Engineer: One tyrosine stands out on this target, a NifB/NifX family molybdenum-iron cluster-binding protein from Sporomusaceae. It sits in a strand, with an acidic helix and a helix bearing phenylalanines also in the binding site. Here is the target sequence: MARKVAIASSDGVFINQHFGRAQQFQIYALDAQLQKFVLEEVRQTQGICSQQQHQPSLLSEKVAALSDCQMVLASRIGPGAADALLERGIEPYVVADFIEDALEKIAVFWQRQRRFFS
The binder is a nanobody, and this is the starting design, our first baseline: DVQLVESGGGLVQPGGSLRLSCAASGRTFSKRTMGWFRQAPGKEREFVVAIFADGSIYDAVSLEGRFTISRDNAKNTVYLQINSLRPEDTAVYYCASLNPLILLGDENVNGLNYWGQGTLVTVSS

Modelled complex:
């Protein structure tokens, strides 16, 4: 099974979007043969405006739309959203970096994690 | 938000053992990556060991396996067992809930990292 990372980005280059406001996520999957992340899709999600962020059902729907991903990277993630992601088994990371650089680090990290257990 | 409180530090003799505890708040503890860091006098804080939500463990190679992390999700508690204590293990030990990209030196990590106040371990001669 490919491990997936959802990235809140408006330009496909930098991690520049708040989780709640993001209307699209770059979905990267780790290719086991290449040991590199490959863009699988750009997934559309409903942006949650500031008034709607107090509606738990909208947050829950957004989190559920990413339930195939193991991680979410965004420039900001509120504590409530982070808890919702964690409860669904999705690790929330707040990072403002180039997508390529962040993914390279995650690929190294996941390889080291597997080595310690295998 | 996560609050972390370490305990169990104290004065021990070389060759001894010590078990540190870290009580965590929050209903998502079992889903978080937890770790231990330490800071000896006059040195930079250094990574000791981490445990991930799936139970996988990542430790600092230089510490030669003398440090064992475990977690009890029912008690929202992380433990650090320190064996074969040496004088150079004298440090303030910190519990953390953190983004594991910090372990790879990513200075662009800017949120959802939580630290305890630390517990002092002194190994006397």
């Amino acid at each position: 099974m490919a491990r997936k990372v959802a990235i809140a980005s408006s330009d496909g280059v930098f991690i520049n979007q708040h989780f709640g406001r993001a209307q699209q996520f770059q979905i990267y999957a780790l290719d086991a043969q290449l040991q590199k992340f490959v863009l699988e899709e750009v997934r559309q999600t409903q942006g949650i405006c500031s008034q709607q962020q107090h509606q738990p059902s909208l947050l829950s729907e957004k989190v559920a739309a990413l339930s195939d991903c193991q991680m979410v990277l965004a420039s900001r993630i509120g504590p409530g959203a982070a808890d919702a992601l964690l409860e669904r088994g999705i690790e929330p990371y707040v990072v403002a970096d180039f997508i390529e650089d962040a993914l390279e680090k995650i690929a190294v990290f996941w390889q080291r994690q597997r080595r310690f257990f295998s | 938000d996560v609050q972390l409180v370490e305990s169990g530090g104290g004065l021990v003799q070389p060759g001894g053992s010590l078990r540190l505890s870290c009580a965590a708040s929050g209903r998502t503890f079992s889903k978080r990556t937890m770790g231990w860091f330490r800071q000896a006098p006059g040195k930079e804080r250094e990574f000791v060991v981490a445990i991930f939500a799936d139970g996988s463990i990542y430790d600092a190679v230089s510490l030669e396996g003398r440090f064992t992390i475990s977690r009890d999700n029912a008690k929202n508690t992380v433990y650090l067992q320190i064996n074969s204590l040496r004088p150079e293990d004298t440090a303030v030990y910190y519990c953390a809930s953190l983004n594991p990209l910090i372990l790879l030196g990513d200075e662009n990590v800017n949120g959802l990292n939580y630290w305890g106040q630390g517990t002092l371990v002194t190994v006397s001669s």
What holds them together?

Analyst: The tyrosine is target Y93, and binder N99 and P100 in CDR3 pack on it. CDR1 supplies R27 and R32, which form salt bridges with target E87 and D83. CDR3 leucines reach K105, I106 and F109 on another target helix. All of this is computed: the structures are models, and each verdict reflects how well a structure prediction model rates that variant's interface. Nothing is measured, so real binding remains unknown.

Engineer: Start with N99 in CDR3, which packs on target Y93. The first candidate is N99G.

Analyst: It falls far behind the baseline in the prediction, so the baseline stays. The model finds no trustworthy placement for G99, so its new contacts can't be read. Glycine has no side chain to offer Y93, which probably contributes.

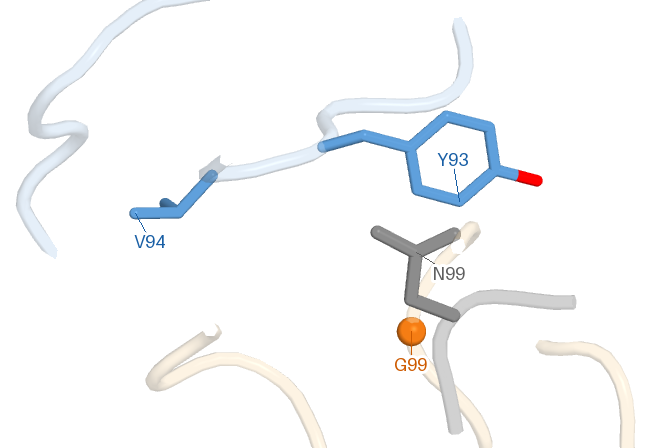
Close-up of N99G beside target Y93 and V94, with the variant laid onto the earlier design's pose; the old side chain is gray, the new one orange and the target's residues blue. Each close-up shows one of several predicted models, with close polar atoms joined by dashes; the discussion ignores those that don't recur across predictions.

Engineer: Next, two edits together: K31P in CDR1, where K31 packs on target L86, and Y58K in CDR2, where Y58 packs on and hydrogen-bonds to target R112.

Analyst: Predicted affinity falls sharply, and the baseline is unchanged. Neither new residue is placed reliably. Y58K puts a positive charge where the tyrosine met positively charged R112, a likely clash of charges, but the pair can't be separated.

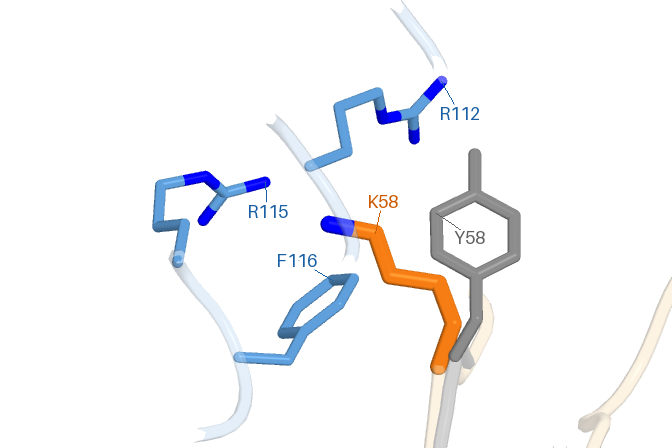
Close-up of Y58K with target R112, R115 and F116, the variant laid onto the earlier design's pose.

Engineer: G111 in CDR3 only grazes target V94. What does G111W do?

Analyst: This candidate is a much poorer predicted binder, so we keep the baseline. W111 has no dependable position in the model. A likely reason is size: a large ring system replaces a residue with no side chain.

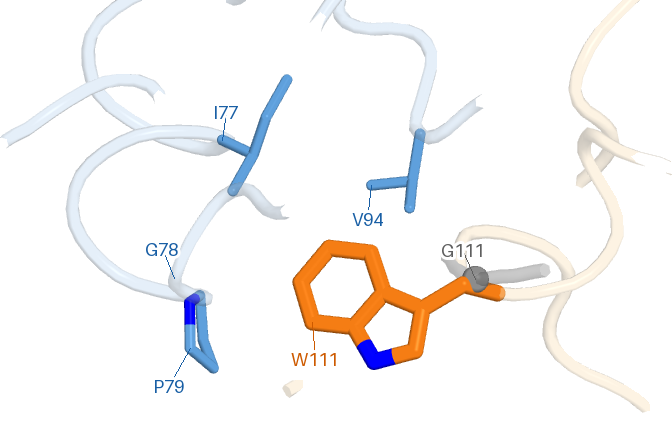
Close-up of G111W with target I77, G78, P79 and V94.

Engineer: Back to CDR1. R27 packs on target D83 and forms a salt bridge with E87. The edit is R27P.

Analyst: It comes out behind in the prediction, by a plain margin, and isn't carried forward. P27 can't be placed with confidence, but proline carries no charge, so it can't replace the salt bridge to E87. That loss probably matters.

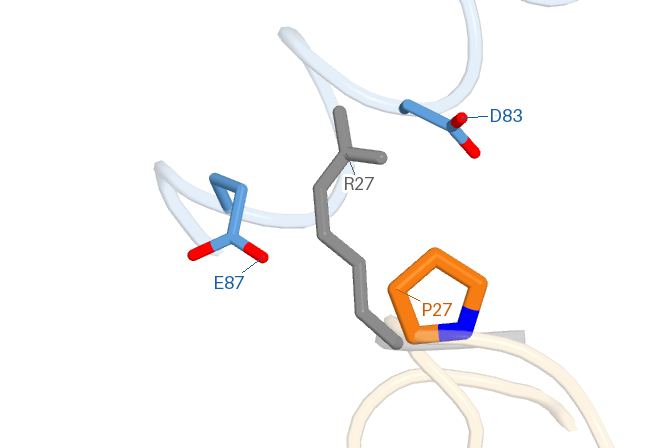
Close-up of R27P with target D83 and E87.

Engineer: G111 again, this time as G111Y. Tyrosine is smaller than tryptophan and has a hydroxyl.

Analyst: Even so, it is expected to be a far weaker binder than the baseline, which stands. The model is again unsure where the new side chain goes. Bulk at this glycine remains the simplest inference, since both large aromatics share it.

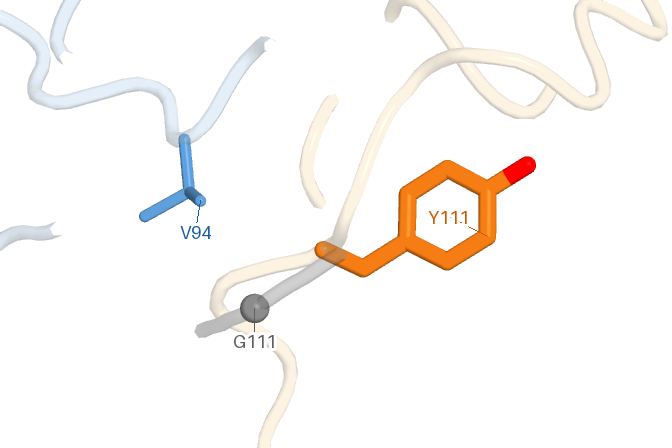
Close-up of G111Y with target V94.

Engineer: Now three edits at once: R32K in CDR1, plus L104F and L112I in CDR3. R32 forms a salt bridge with target D83, L104 packs on K105 and F109, and L112 sits against I77, A82, P92 and V94.

Analyst: Predicted affinity drops a long way, and the baseline holds. Each swap keeps the general character of its side chain, yet none of the three lands in a reliable position. The contacts don't show which edit does the damage.

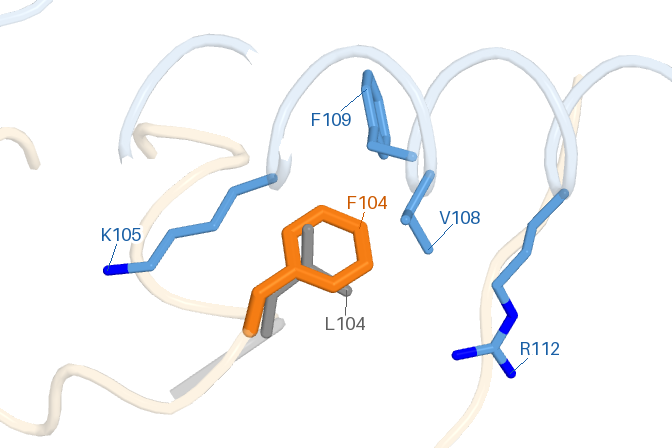
Close-up of L104F with target K105, V108, F109 and R112.

Engineer: Another trio: K31L in CDR1, and D106Y and N113T in CDR3. K31 packs on target L86. D106 forms a salt bridge with K105 but also lies close to D97, which has the same charge. N113 has no steady contact.

Analyst: This candidate comes out ahead in the prediction and becomes the new baseline. L31 packs on L86 and E87. Y106 hydrogen-bonds to D97 and packs on V95, A102 and K105, while T113 still touches nothing steadily. Removing the like charge near D97 may help, though the three edits can't be credited separately.

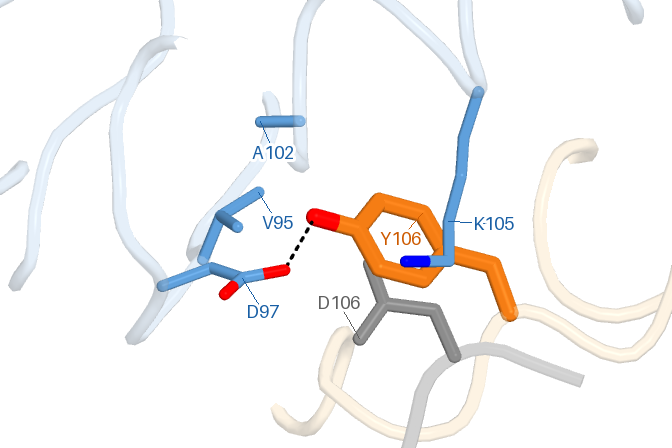
Close-up of D106Y with target V95, D97, A102 and K105.

Engineer: From that baseline, P100A and V109P, both in CDR3. P100 packs on target Y93 and F109, while V109 only brushes V94 and V95.

Analyst: It is a far poorer predicted binder, so the baseline stays put. Neither residue has a confident placement. Alanine offers less surface to the two aromatics, which may hurt, but V109P could be just as responsible.

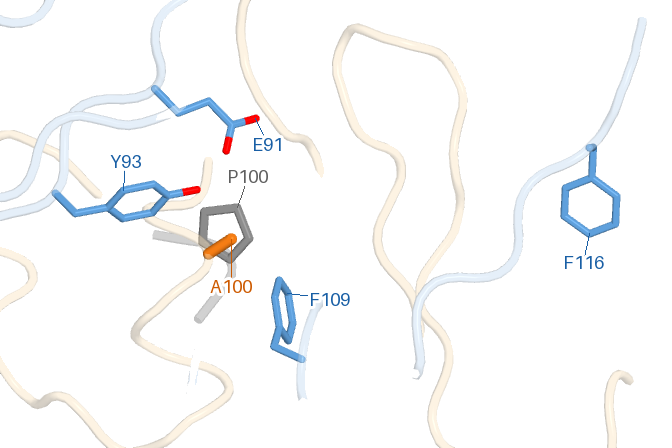
Close-up of P100A with target E91, Y93, F109 and F116.

Engineer: Three more in CDR3: L101I, I102L and L112A. In this baseline L101 packs on target Y93 and F109, I102 has no steady contact, and L112 covers A82, P92 and V94.

Analyst: Predicted affinity falls, plainly rather than drastically, and the edits are dropped. I101 keeps Y93 but trades F109 for V95, and A112 loses all steady contact, as expected of a much smaller side chain. The pose also shifts, costing R27 its salt bridge with D83. No single edit can be blamed.

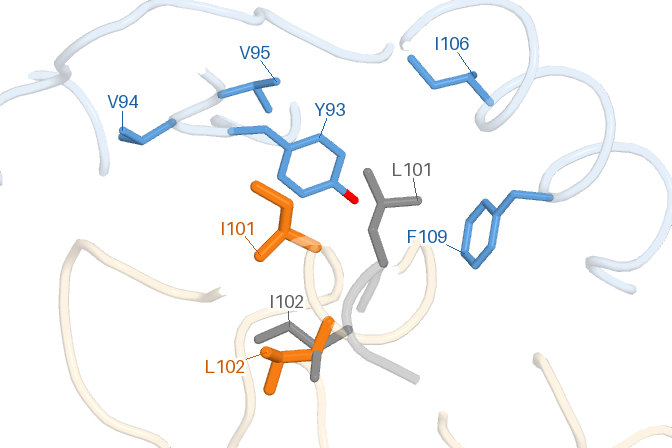
Close-up of L101I and I102L with target Y93, V94, V95, I106 and F109.

Engineer: F52 in CDR2 packed on target F109 in the starting design but has no steady contact in this baseline. The edit is F52Y.

Analyst: It lands far behind in the prediction, and the baseline remains. Y52 isn't placed reliably. The edit adds only a hydroxyl to the ring, and the contacts don't explain so large a drop.

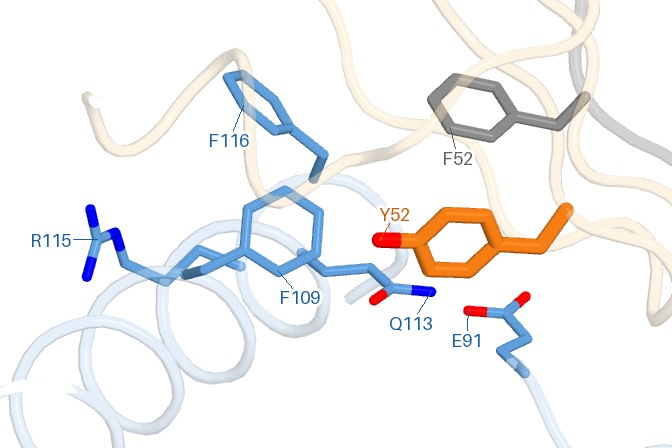
Close-up of F52Y with target E91, F109, Q113, R115 and F116.

Engineer: T28 in CDR1 hydrogen-bonds to target D83 and packs on D83 and E87. With two acids there, what about T28R?

Analyst: It is expected to bind far more weakly, so T28 stays in the baseline. The model gives R28 no trustworthy position. Opposite charge alone evidently doesn't rescue the prediction; the arginine may simply be too large for threonine's place.

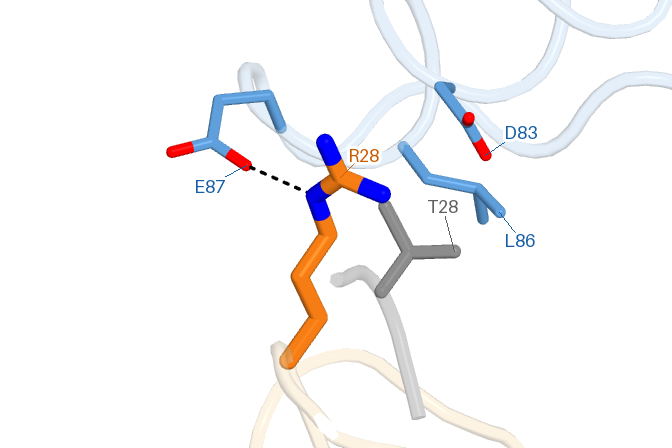
Close-up of T28R with target D83, L86 and E87.

Engineer: Two edits now: F52S in CDR2 and L101I in CDR3. F52 has no steady contact, and L101 packs on target Y93 and F109.

Analyst: The prediction puts this candidate far ahead, and it is the new baseline. S52 touches nothing steadily, and I101 keeps only Y93. The pose shifts, and N99 gives up Y93 to pack on V94 and hydrogen-bond to its backbone. That new bond may help, but the two edits can't be told apart.

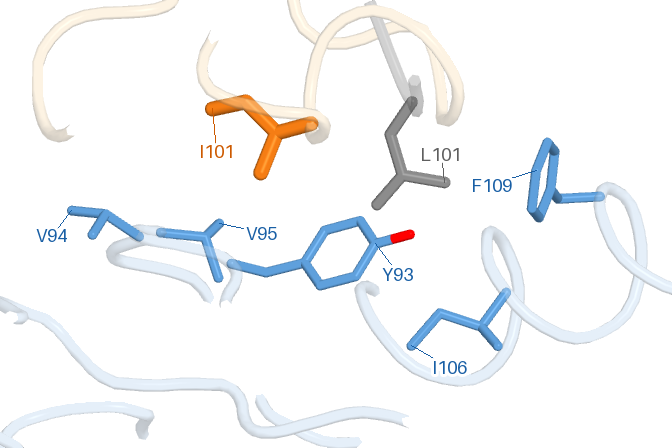
Close-up of L101I with target Y93, V94, V95, I106 and F109.

Engineer: Next, G55M in CDR2 and Y106M in CDR3. G55 has no steady contact, while Y106 hydrogen-bonds to target D97 and packs on V95, D97 and K105.

Analyst: It is a poorer predicted binder by a plain margin, so the baseline is kept. M106 loses every steady contact, and methionine can't replace the tyrosine's hydrogen bond to D97. The pose moves too, and N99 loses its bond to V94. M55 still touches nothing, but its share of the blame is unknown.

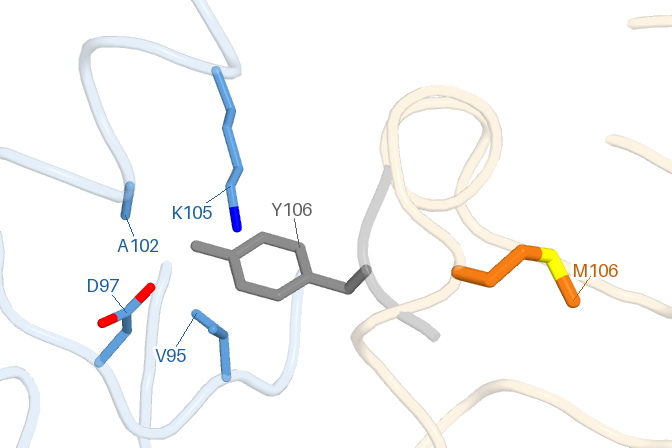
Close-up of Y106M with target V95, D97, A102 and K105.

Engineer: A single edit in CDR1: L31N. The leucine packs on target L86.

Analyst: Predicted affinity falls steeply, and L31 is retained. N31 still packs on L86 and even hydrogen-bonds to its backbone, while T33 gains a bond to E91. Against that, R27 loses its salt bridge with E87. A polar side chain probably suits greasy L86 less well than leucine does.

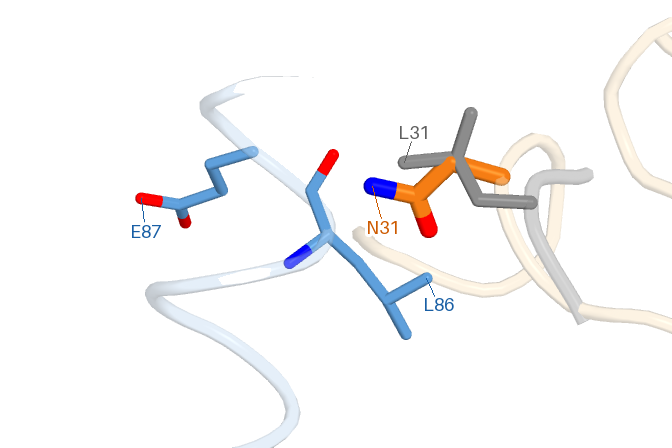
Close-up of L31N with target L86 and E87.

Engineer: I101 in CDR3 packs on target Y93. The edit is I101V, one carbon smaller.

Analyst: It comes out ahead, by a plain margin, and becomes the baseline. V101 packs on Y93 just as I101 did, so the listed contacts don't explain the gain. A slightly slimmer side chain may fit better there.

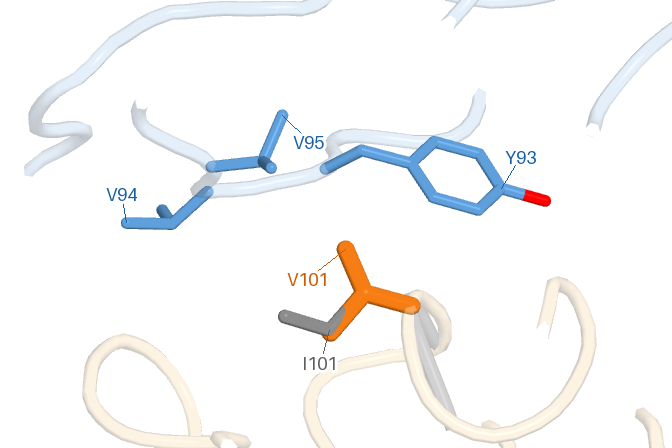
Close-up of I101V with target Y93, V94 and V95.

Engineer: Three CDR3 edits: V101L, N108D and N110D. V101 packs on target Y93, N108 has no steady contact, and N110 just grazes V94.

Analyst: This one is expected to be a much weaker binder, and the baseline stands. None of the new residues is placed with confidence. Two added negative charges may be unwelcome in a loop that also meets D97, but the larger residue at 101 changes at the same time.

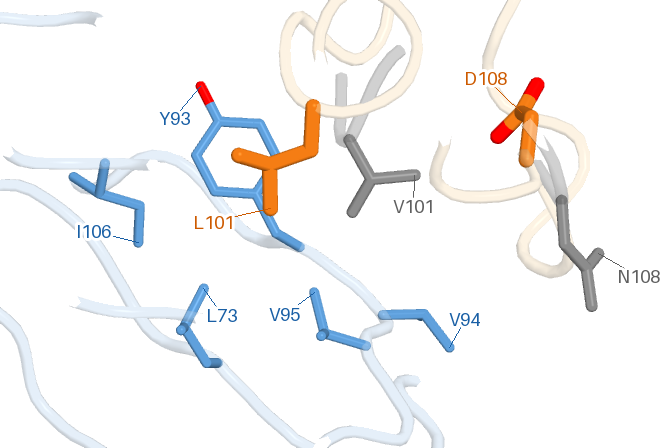
Close-up of V101L and N108D with target L73, Y93, V94, V95 and I106.

Engineer: Then which design finishes as the overall best?

Analyst: The I101V candidate. It carries K31L, F52S, L101V, D106Y and N113T relative to the start, and is predicted to bind far better than that design: DVQLVESGGGLVQPGGSLRLSCAASGRTFSLRTMGWFRQAPGKEREFVVAISADGSIYDAVSLEGRFTISRDNAKNTVYLQINSLRPEDTAVYYCASLNPVILLGYENVNGLTYWGQGTLVTVSS

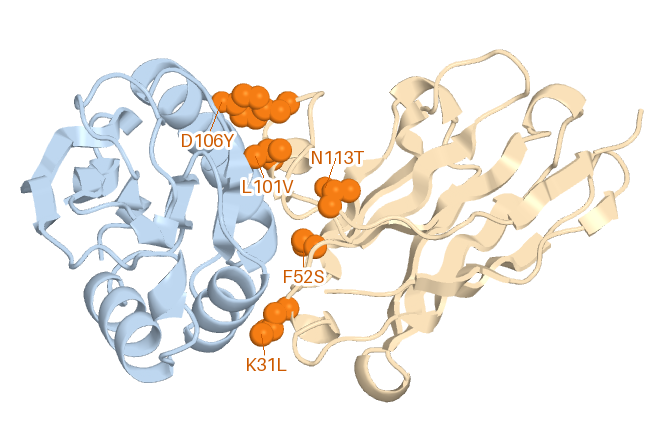
The whole final complex, with the target pale blue, the binder pale orange and the side chains that differ from the start shown as orange spheres.

Engineer: So what does this target want from a binder?

Analyst: The predictions favor a CDR1 that answers the acidic helix. R27 forms salt bridges with D83 and E87, and R32 with D83, so positive charge belongs at both. Position 28 favors a small polar threonine over arginine, and position 31 a leucine against L86 rather than asparagine.

In CDR3, N99 should keep its side chain, which reaches the backbone of V94 in the final model. Position 101 wants a compact greasy residue on Y93: valine beats isoleucine in the one clean comparison. Y106 suits D97 with a hydrogen bond and no negative charge, though its edits always came with others. L103 and L104 cover F109, and L112 lies along P92, Y93 and V94; greasy side chains fit there, but shape may matter too.

Avoid bulky aromatics at G111, proline at 27 and tyrosine at 52. Be wary of lysine at 58, alanine at 100 or 112, and acids at 108 and 110; those warnings come from combined edits, so they're less certain.